Side-chain changes in an antibody Fv modelled against a Phreatobacter protein

The target is a recombinase domain-containing protein from Phreatobacter, possibly a single domain of it. Its site spans helical surfaces and adjoining loops, with both nonpolar and charged side chains.

Target: MTSGKARDDNEMARALFDGFVDAILPVIRDYLAHGTRDHAAIAEAFNARGIPCWGRERWIATDIRMVLSHGQTRQQASTR

Starting Fv: VH: EVKLQESGGGLVQPGGSLKLSCATSGFTFSSYAMYWVRQTPEKRLEWVAYISQSGSKKYYPDTVKGRFTISRDNAKNTLYLQMSRLKSEDTAMYYCARGLDGDGMDYWGQGTTVTVSS VL: DIVLTQSPSSLSASLGDTITITCHASQNVIDVLSWYQQKPGNIPKLLIYKASTLHTGVPSRFSGSGSGTGFTLTISSLQPEDIATYYCQQTFSLTLTFGGGTKLEIK

Structure prediction before any mutation:
Amino acid sequence: MTSGKARDDNEMARALFDGFVDAILPVIRDYLAHGTRDHAAIAEAFNARGIPCWGRERWIATDIRMVLSHGQTRQQASTR
Amino acid sequence: EVKLQESGGGLVQPGGSLKLSCATSGFTFSSYAMYWVRQTPEKRLEWVAYISQSGSKKYYPDTVKGRFTISRDNAKNTLYLQMSRLKSEDTAMYYCARGLDGDGMDYWGQGTTVTVSS
Amino acid sequence: DIVLTQSPSSLSASLGDTITITCHASQNVIDVLSWYQQKPGNIPKLLIYKASTLHTGVPSRFSGSGSGTGFTLTISSLQPEDIATYYCQQTFSLTLTFGGGTKLEIK
Repeated sequence: MTSGKARDDNEMARALFDGFVDAILPVIRDYLAHGTRDHAAIAEAFNARGIPCWGRERWIATDIRMVLSHGQTRQQASTR
Repeated sequence: EVKLQESGGGLVQPGGSLKLSCATSGFTFSSYAMYWVRQTPEKRLEWVAYISQSGSKKYYPDTVKGRFTISRDNAKNTLYLQMSRLKSEDTAMYYCARGLDGDGMDYWGQGTTVTVSS
Repeated sequence: DIVLTQSPSSLSASLGDTITITCHASQNVIDVLSWYQQKPGNIPKLLIYKASTLHTGVPSRFSGSGSGTGFTLTISSLQPEDIATYYCQQTFSLTLTFGGGTKLEIK
């Protein structure tokens, strides 16, 4: 029998991550629209602004790509 | 001791230009992103410009985009703001400020006043 | 743009009081919110960053709390030198914004 506490923690973690992505994604899109297309450059801008990274102390290009990919998947699922 | 000192403000007519300077000392200037922030006569604080550590990235709010240019000379430890096509709404005290990862704008200069009046 | 709405716009309090100032962000800024103090005739001074972290040299009677869209600055044991205007600021979005300020006066 799976613990209700363990299942509740997993659902909360996913909701927190989705909320984080929803908050960050528009910011990444703003940088892209203003001509900063290098993901490493966006990561450095985020670090300079003190934007917290999920699971890491500093942003790197991979984190930017992960947020973009996750946001696209969530948007497609939501539309359907 | 961290020091920032703005200069170059003054009275200018609408449509005019000014270039502000911010001389810095007491820290490794090239390691910090820098900002210009202005305070209006009504005491509102408004961000005006951002420049990255190397100077390769610059960002502005729509209110000044296309009219203001931030720049830096890391060899001279100096930040600049070139202002063009000035409007009465640009009247303010202009501050330079140092940015640091997650620390906000931790050091501000004393400010230089720009008055745009016919 | 992310609008920061401070409340109240002004307040009057007595020495020794505890007061609170709120800052509401129109969008989620996580914890990327700072507080500044500007005493009359002086430049702004950083008090708090990352919503709750005191800047070096700031007295412990200042504290900050909140995340997402709702933030609070608390000043306990109000002192005469705390007469100032207080501003919140977010650096979360590409376009940085400040709150409108809260002017604190002593009765």

Residues are numbered sequentially along each chain. All structures and binding effects here are predicted by computation, and none is measured. The starting design is the first running best.

The interaction made by the light N28T and L94N mutant is predicted to lose much strength against the running best. Light Asn28 lay against target Ala23, and light Leu94 against target Asp30, Tyr31 and His34. The mutant has no reliable pose. Polar asparagine may cover that patch poorly, though either change could be responsible.

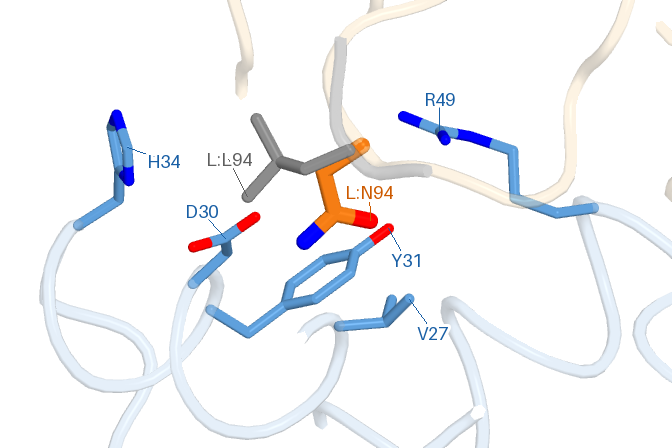
Light L94N overlaid on the earlier pose near target Asp30, Tyr31 and His34, with the old side chain gray, the new one orange and target residues blue. Only one of the repeated predictions is pictured each time, with dashes for its possible hydrogen bonds; the discussion ignores those that don't recur across predictions.

Carrying heavy Y50A and light F92Y, the binder is probably far weaker than the running best. Heavy Tyr50 grazed target Ala48, while light Phe92 rested on target Ala23, Ile24, Val27 and Ile51. No dependable pose emerges. A hydroxyl may be costly on that nonpolar surface, but its effect cannot be separated from the truncation in the heavy chain.

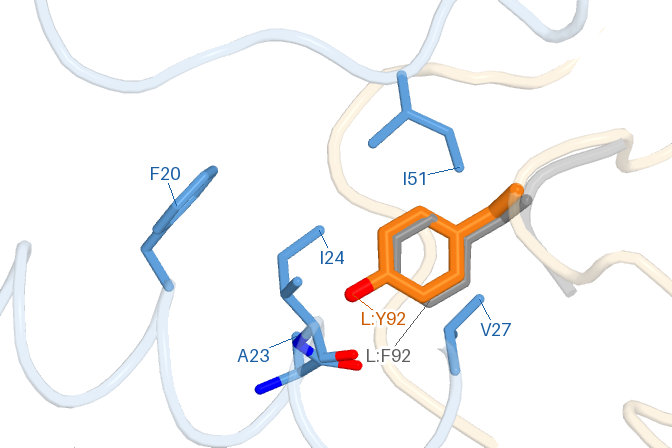
Light F92Y overlaid on the earlier pose near target Ala23, Ile24, Val27 and Ile51.

The model suggests that heavy G102L leaves affinity far lower than before. This CDR-H3 glycine skimmed target Asn47 through Gly50, and the mutant cannot be placed with confidence. A branched nonpolar side chain may fit badly so near the target's backbone.

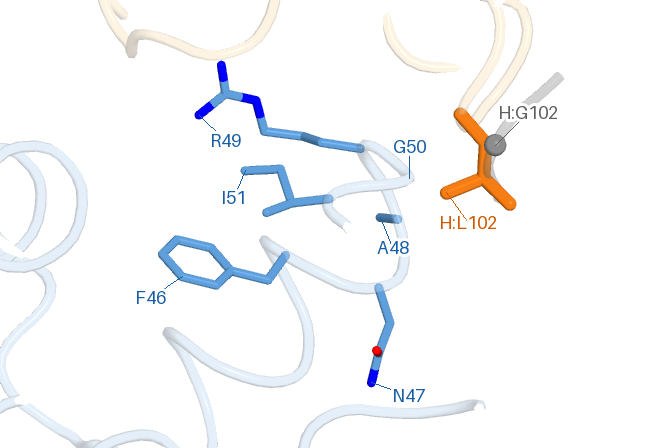
Heavy G102L beside target Asn47, Ala48, Arg49 and Gly50.

Upon light V32P, the complex is predicted to form less readily. Proline retains this CDR-L1 position's contact with target Ile51 and adds Gly50, while light Thr91 gains packing on target Arg49. These additions do not explain the decline, which might reflect a constrained loop backbone.

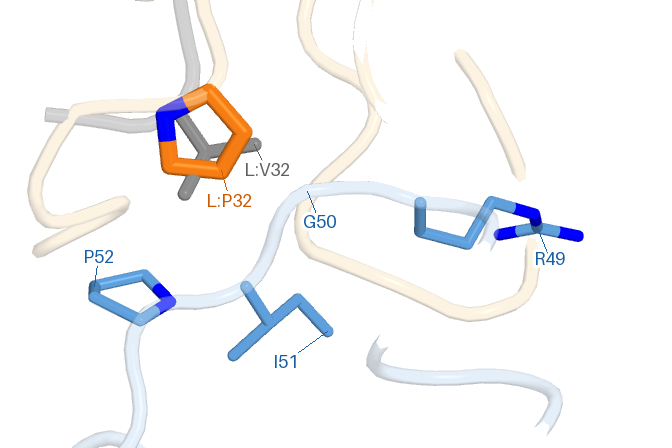
Light V32P beside target Gly50 and Ile51.

With heavy Y59V, the binder is expected to bind far less tightly. The CDR-H2 tyrosine lay against target Tyr31 and hydrogen-bonded to Thr36. Valine yields no trustworthy pose, plausibly because it lacks the ring's reach and surface.

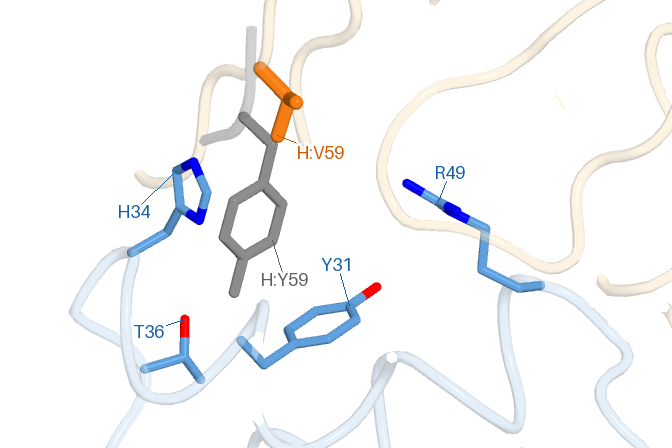
Heavy Y59V near target Tyr31 and Thr36.

The interaction made by the heavy G104L and light L94Y mutant gains predicted strength over the running best, and both changes carry forward. Heavy position 104 makes no steady contact before or after. Light Tyr94, in CDR-L3, keeps leucine's contacts with target Asp30, Tyr31 and His34 and the backbone hydrogen bond to Arg49. Its polar-tipped ring may suit this partly aromatic, partly polar patch, although neither change is isolated. Elsewhere, heavy Asp62 gains a hydrogen bond to target His34, and heavy Lys57 and Tyr59 reach target Ala41 and Ala45, respectively. Heavy Tyr59 loses its bond to target Thr36, and CDR-L1 loses contact with target Ala23 and Ile24.

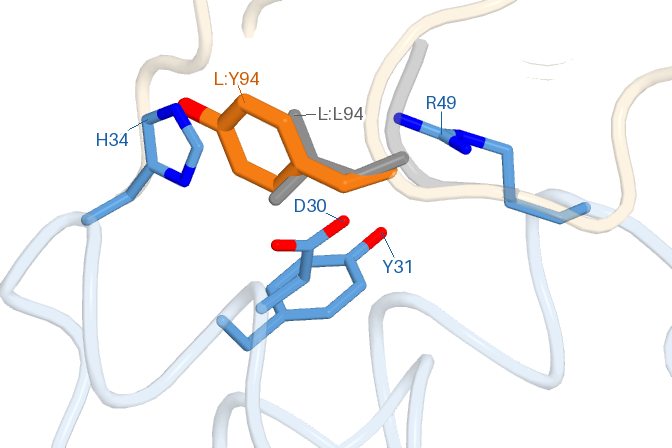
Light L94Y beside target Asp30, Tyr31, His34 and Arg49.

Carrying heavy L100G and light I30L, the binder is probably stronger again, and this mutant becomes the running best. Heavy position 100 still only brushes target Ala48. Light Leu30, like isoleucine, covers the nonpolar target residues Phe20 and Pro52, while light Val32 loses a contact with target Gly50. The contacts leave the gain unexplained.

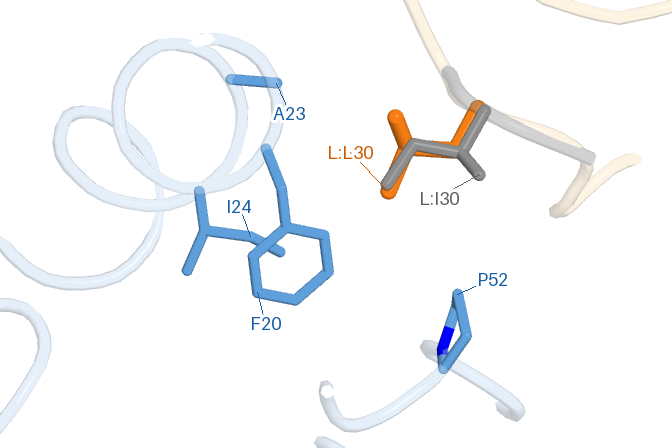
Light I30L beside target Phe20 and Pro52.

The model suggests that heavy S52E with light F92L lowers affinity. Glutamate loses serine's marginal contact with target Glu44, perhaps through charge repulsion. Light Leu92 holds target Val27 and Ile51 but releases Ala23 and Ile24, and light Leu30 picks up Ala23. Either change may account for the loss.

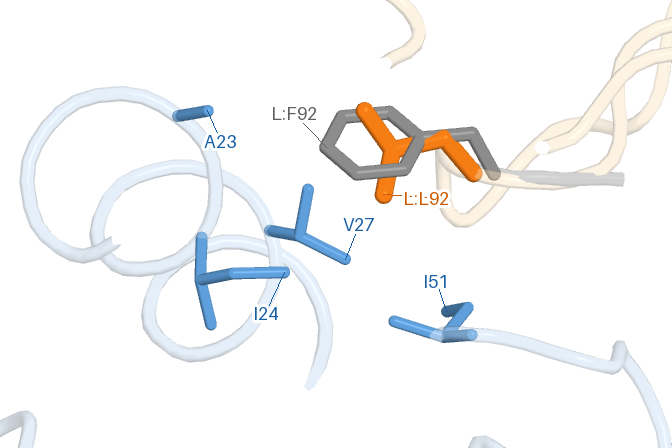
Light F92L beside target Ala23, Ile24, Val27 and Ile51.

Upon heavy G102R and light L96S, the modelled complex forms about as readily, and the running best stands. Heavy Arg102 settles against target Gly50, and heavy Asp103 gains a backbone hydrogen bond with target Ala48. Light Ser96 gives up leucine's packing on target Arg49, and heavy Lys57, Tyr59 and Lys65 each lose a contact. Gains and losses may cancel. Position 102 evidently can accept a large side chain, perhaps because arginine is more flexible and polar than leucine.

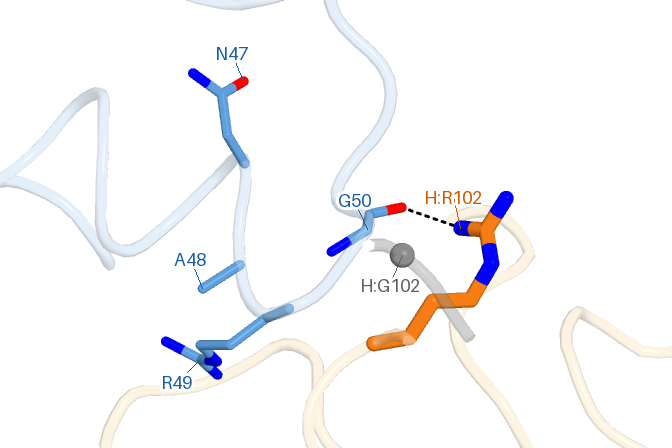
Heavy G102R beside target Asn47 through Gly50.

With heavy Y50D and light F92I, the binder is expected to bind about as tightly, so neither change is kept. Heavy Asp50 trades packing on target Ala48 for a salt bridge with Arg49. Light Ile92 touches only target Ile24 and Ile51, while light Leu30 spreads onto Ala23 and Ile24. Heavy Tyr59, heavy Lys65 and light Tyr94 each shed a contact. The salt bridge may offset these losses.

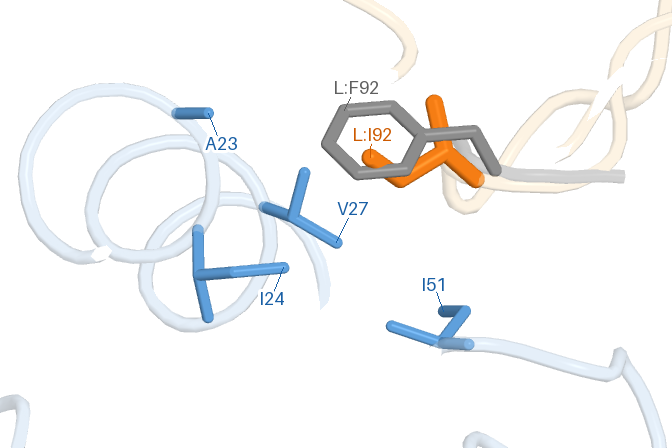
Light F92I beside target Ala23, Ile24, Val27 and Ile51.

The interaction made by the heavy Y50M mutant is computed to gain strength, making it the new running best. This CDR-H2 position shifts its packing from target Ala48 to Arg49, while heavy Tyr59 loses target Ala45. Flexible methionine may fit along the arginine's aliphatic stem better than a rigid ring does.

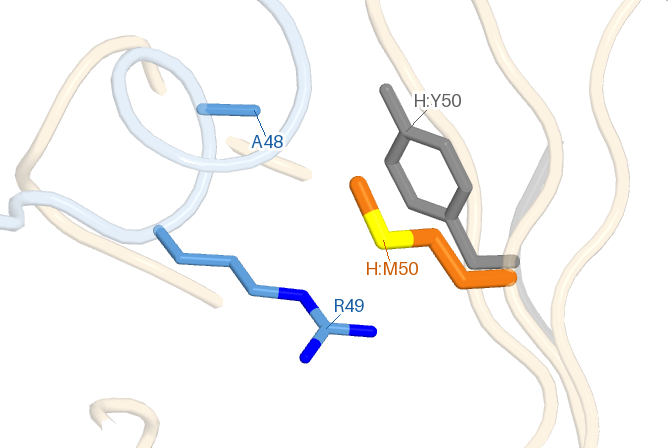
Heavy Y50M beside target Ala48 and Arg49.

Carrying heavy Y35L and light T91D, the binder is probably weaker than the running best. Heavy Leu35 loses tyrosine's faint contact with target Ala48 and Arg49. Light Asp91 still touches target Arg49 but lacks threonine's hydrogen bond to its backbone, and heavy Met50 also disengages. No salt bridge appears, so the new charge may go uncompensated.

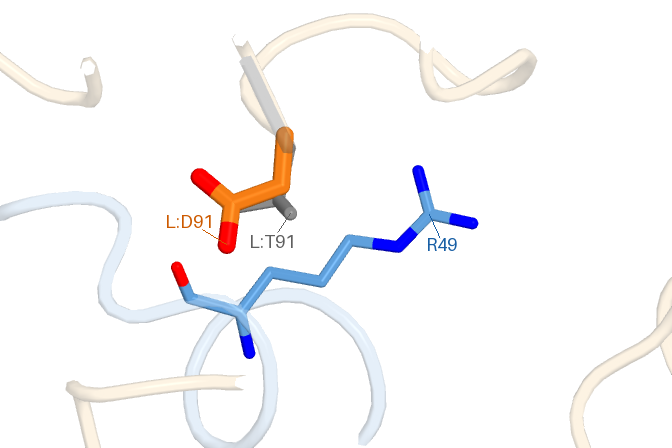
Light T91D beside target Arg49.

The model suggests that heavy Y59H leaves affinity lower than before. Histidine keeps contact with target Tyr31 but not Thr36. Heavy Asp62 and Lys65 lose their hydrogen bonds to target His34, and heavy Met50 leaves target Arg49, although light Thr91 gains a backbone bond there. Together with the valine result, this suggests that the position needs tyrosine's reach.

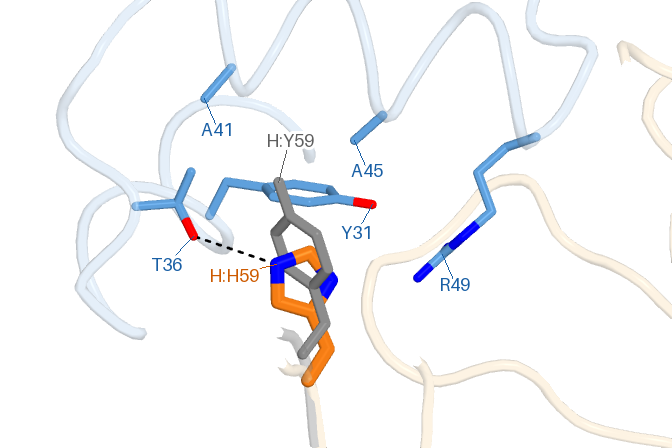
Heavy Y59H near target Tyr31 and Thr36.

Upon light V32I and Y94F, the complex is predicted to form far less readily. Light Ile32 still meets target Ile51, while light Phe94 retains target Tyr31, His34 and the backbone bond to Arg49 but loses Asp30. Light Leu30 leaves target Phe20, heavy Met50 leaves target Arg49, and light Thr91 loses its hydrogen bond to that arginine's backbone. The missing hydroxyl may matter, but leucine served without one, so crowding at position 32 is also plausible.

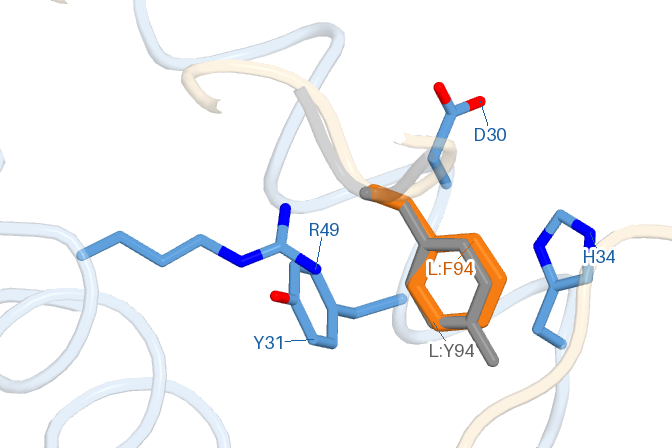
Light Y94F beside target Asp30, Tyr31, His34 and Arg49.

With light F92P and Y94N, the binder is expected to bind far less tightly. No reliable pose remains. Both changes remove CDR-L3 rings, one from the target's nonpolar patch around Val27 and the other from beside target Tyr31 and His34. Proline may also distort the loop.

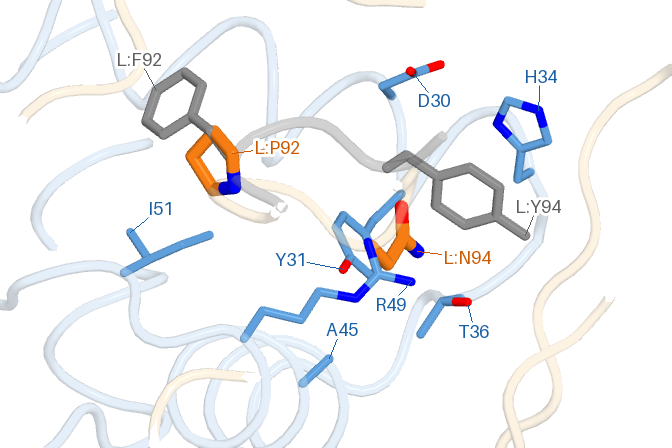
Light F92P and Y94N overlaid on the earlier pose near target Asp30, Tyr31, His34, Arg49 and Ile51.

The best design overall combines heavy Y50M, L100G and G104L with light I30L and L94Y. It is predicted to bind far better than the start, through a confidently modelled interface in which heavy Leu104 now also touches target Arg49.

Final Fv: VH: EVKLQESGGGLVQPGGSLKLSCATSGFTFSSYAMYWVRQTPEKRLEWVAMISQSGSKKYYPDTVKGRFTISRDNAKNTLYLQMSRLKSEDTAMYYCARGGDGDLMDYWGQGTTVTVSS VL: DIVLTQSPSSLSASLGDTITITCHASQNVLDVLSWYQQKPGNIPKLLIYKASTLHTGVPSRFSGSGSGTGFTLTISSLQPEDIATYYCQQTFSYTLTFGGGTKLEIK

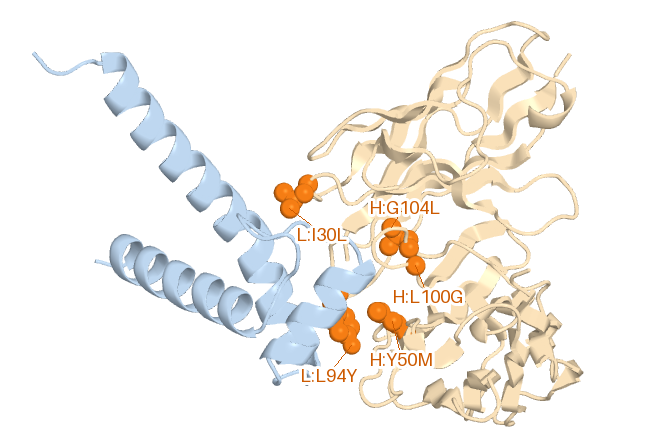
The final complex, with the target pale blue, the binder pale orange and the changed side chains as orange spheres.

The predictions favor a binder that surrounds target Arg49, with packing from heavy Met50, heavy Leu104 and light Leu96, and hydrogen bonds from light Thr91 and the backbones of light Ser93 and Tyr94. The target's nonpolar surface, from Phe20 to Val27 together with Ile51 and Pro52, suits hydrophobic side chains: leucine at light 30, valine at light 32 and phenylalanine at light 92. Around target Tyr31, they favor tyrosines at heavy 59 and light 94. Polar contacts complete the interface, with heavy Asp62 and Lys65 hydrogen-bonding to target His34, and salt bridges joining heavy Lys57 to target Asp38 and heavy Asp101 to target Arg58.

The predictions disfavor valine or histidine at heavy 59, leucine at heavy 102 and proline at light 32. On the less certain evidence of paired changes, they also argue against asparagine or phenylalanine at light 94, aspartate at light 91, and tyrosine, leucine or proline at light 92.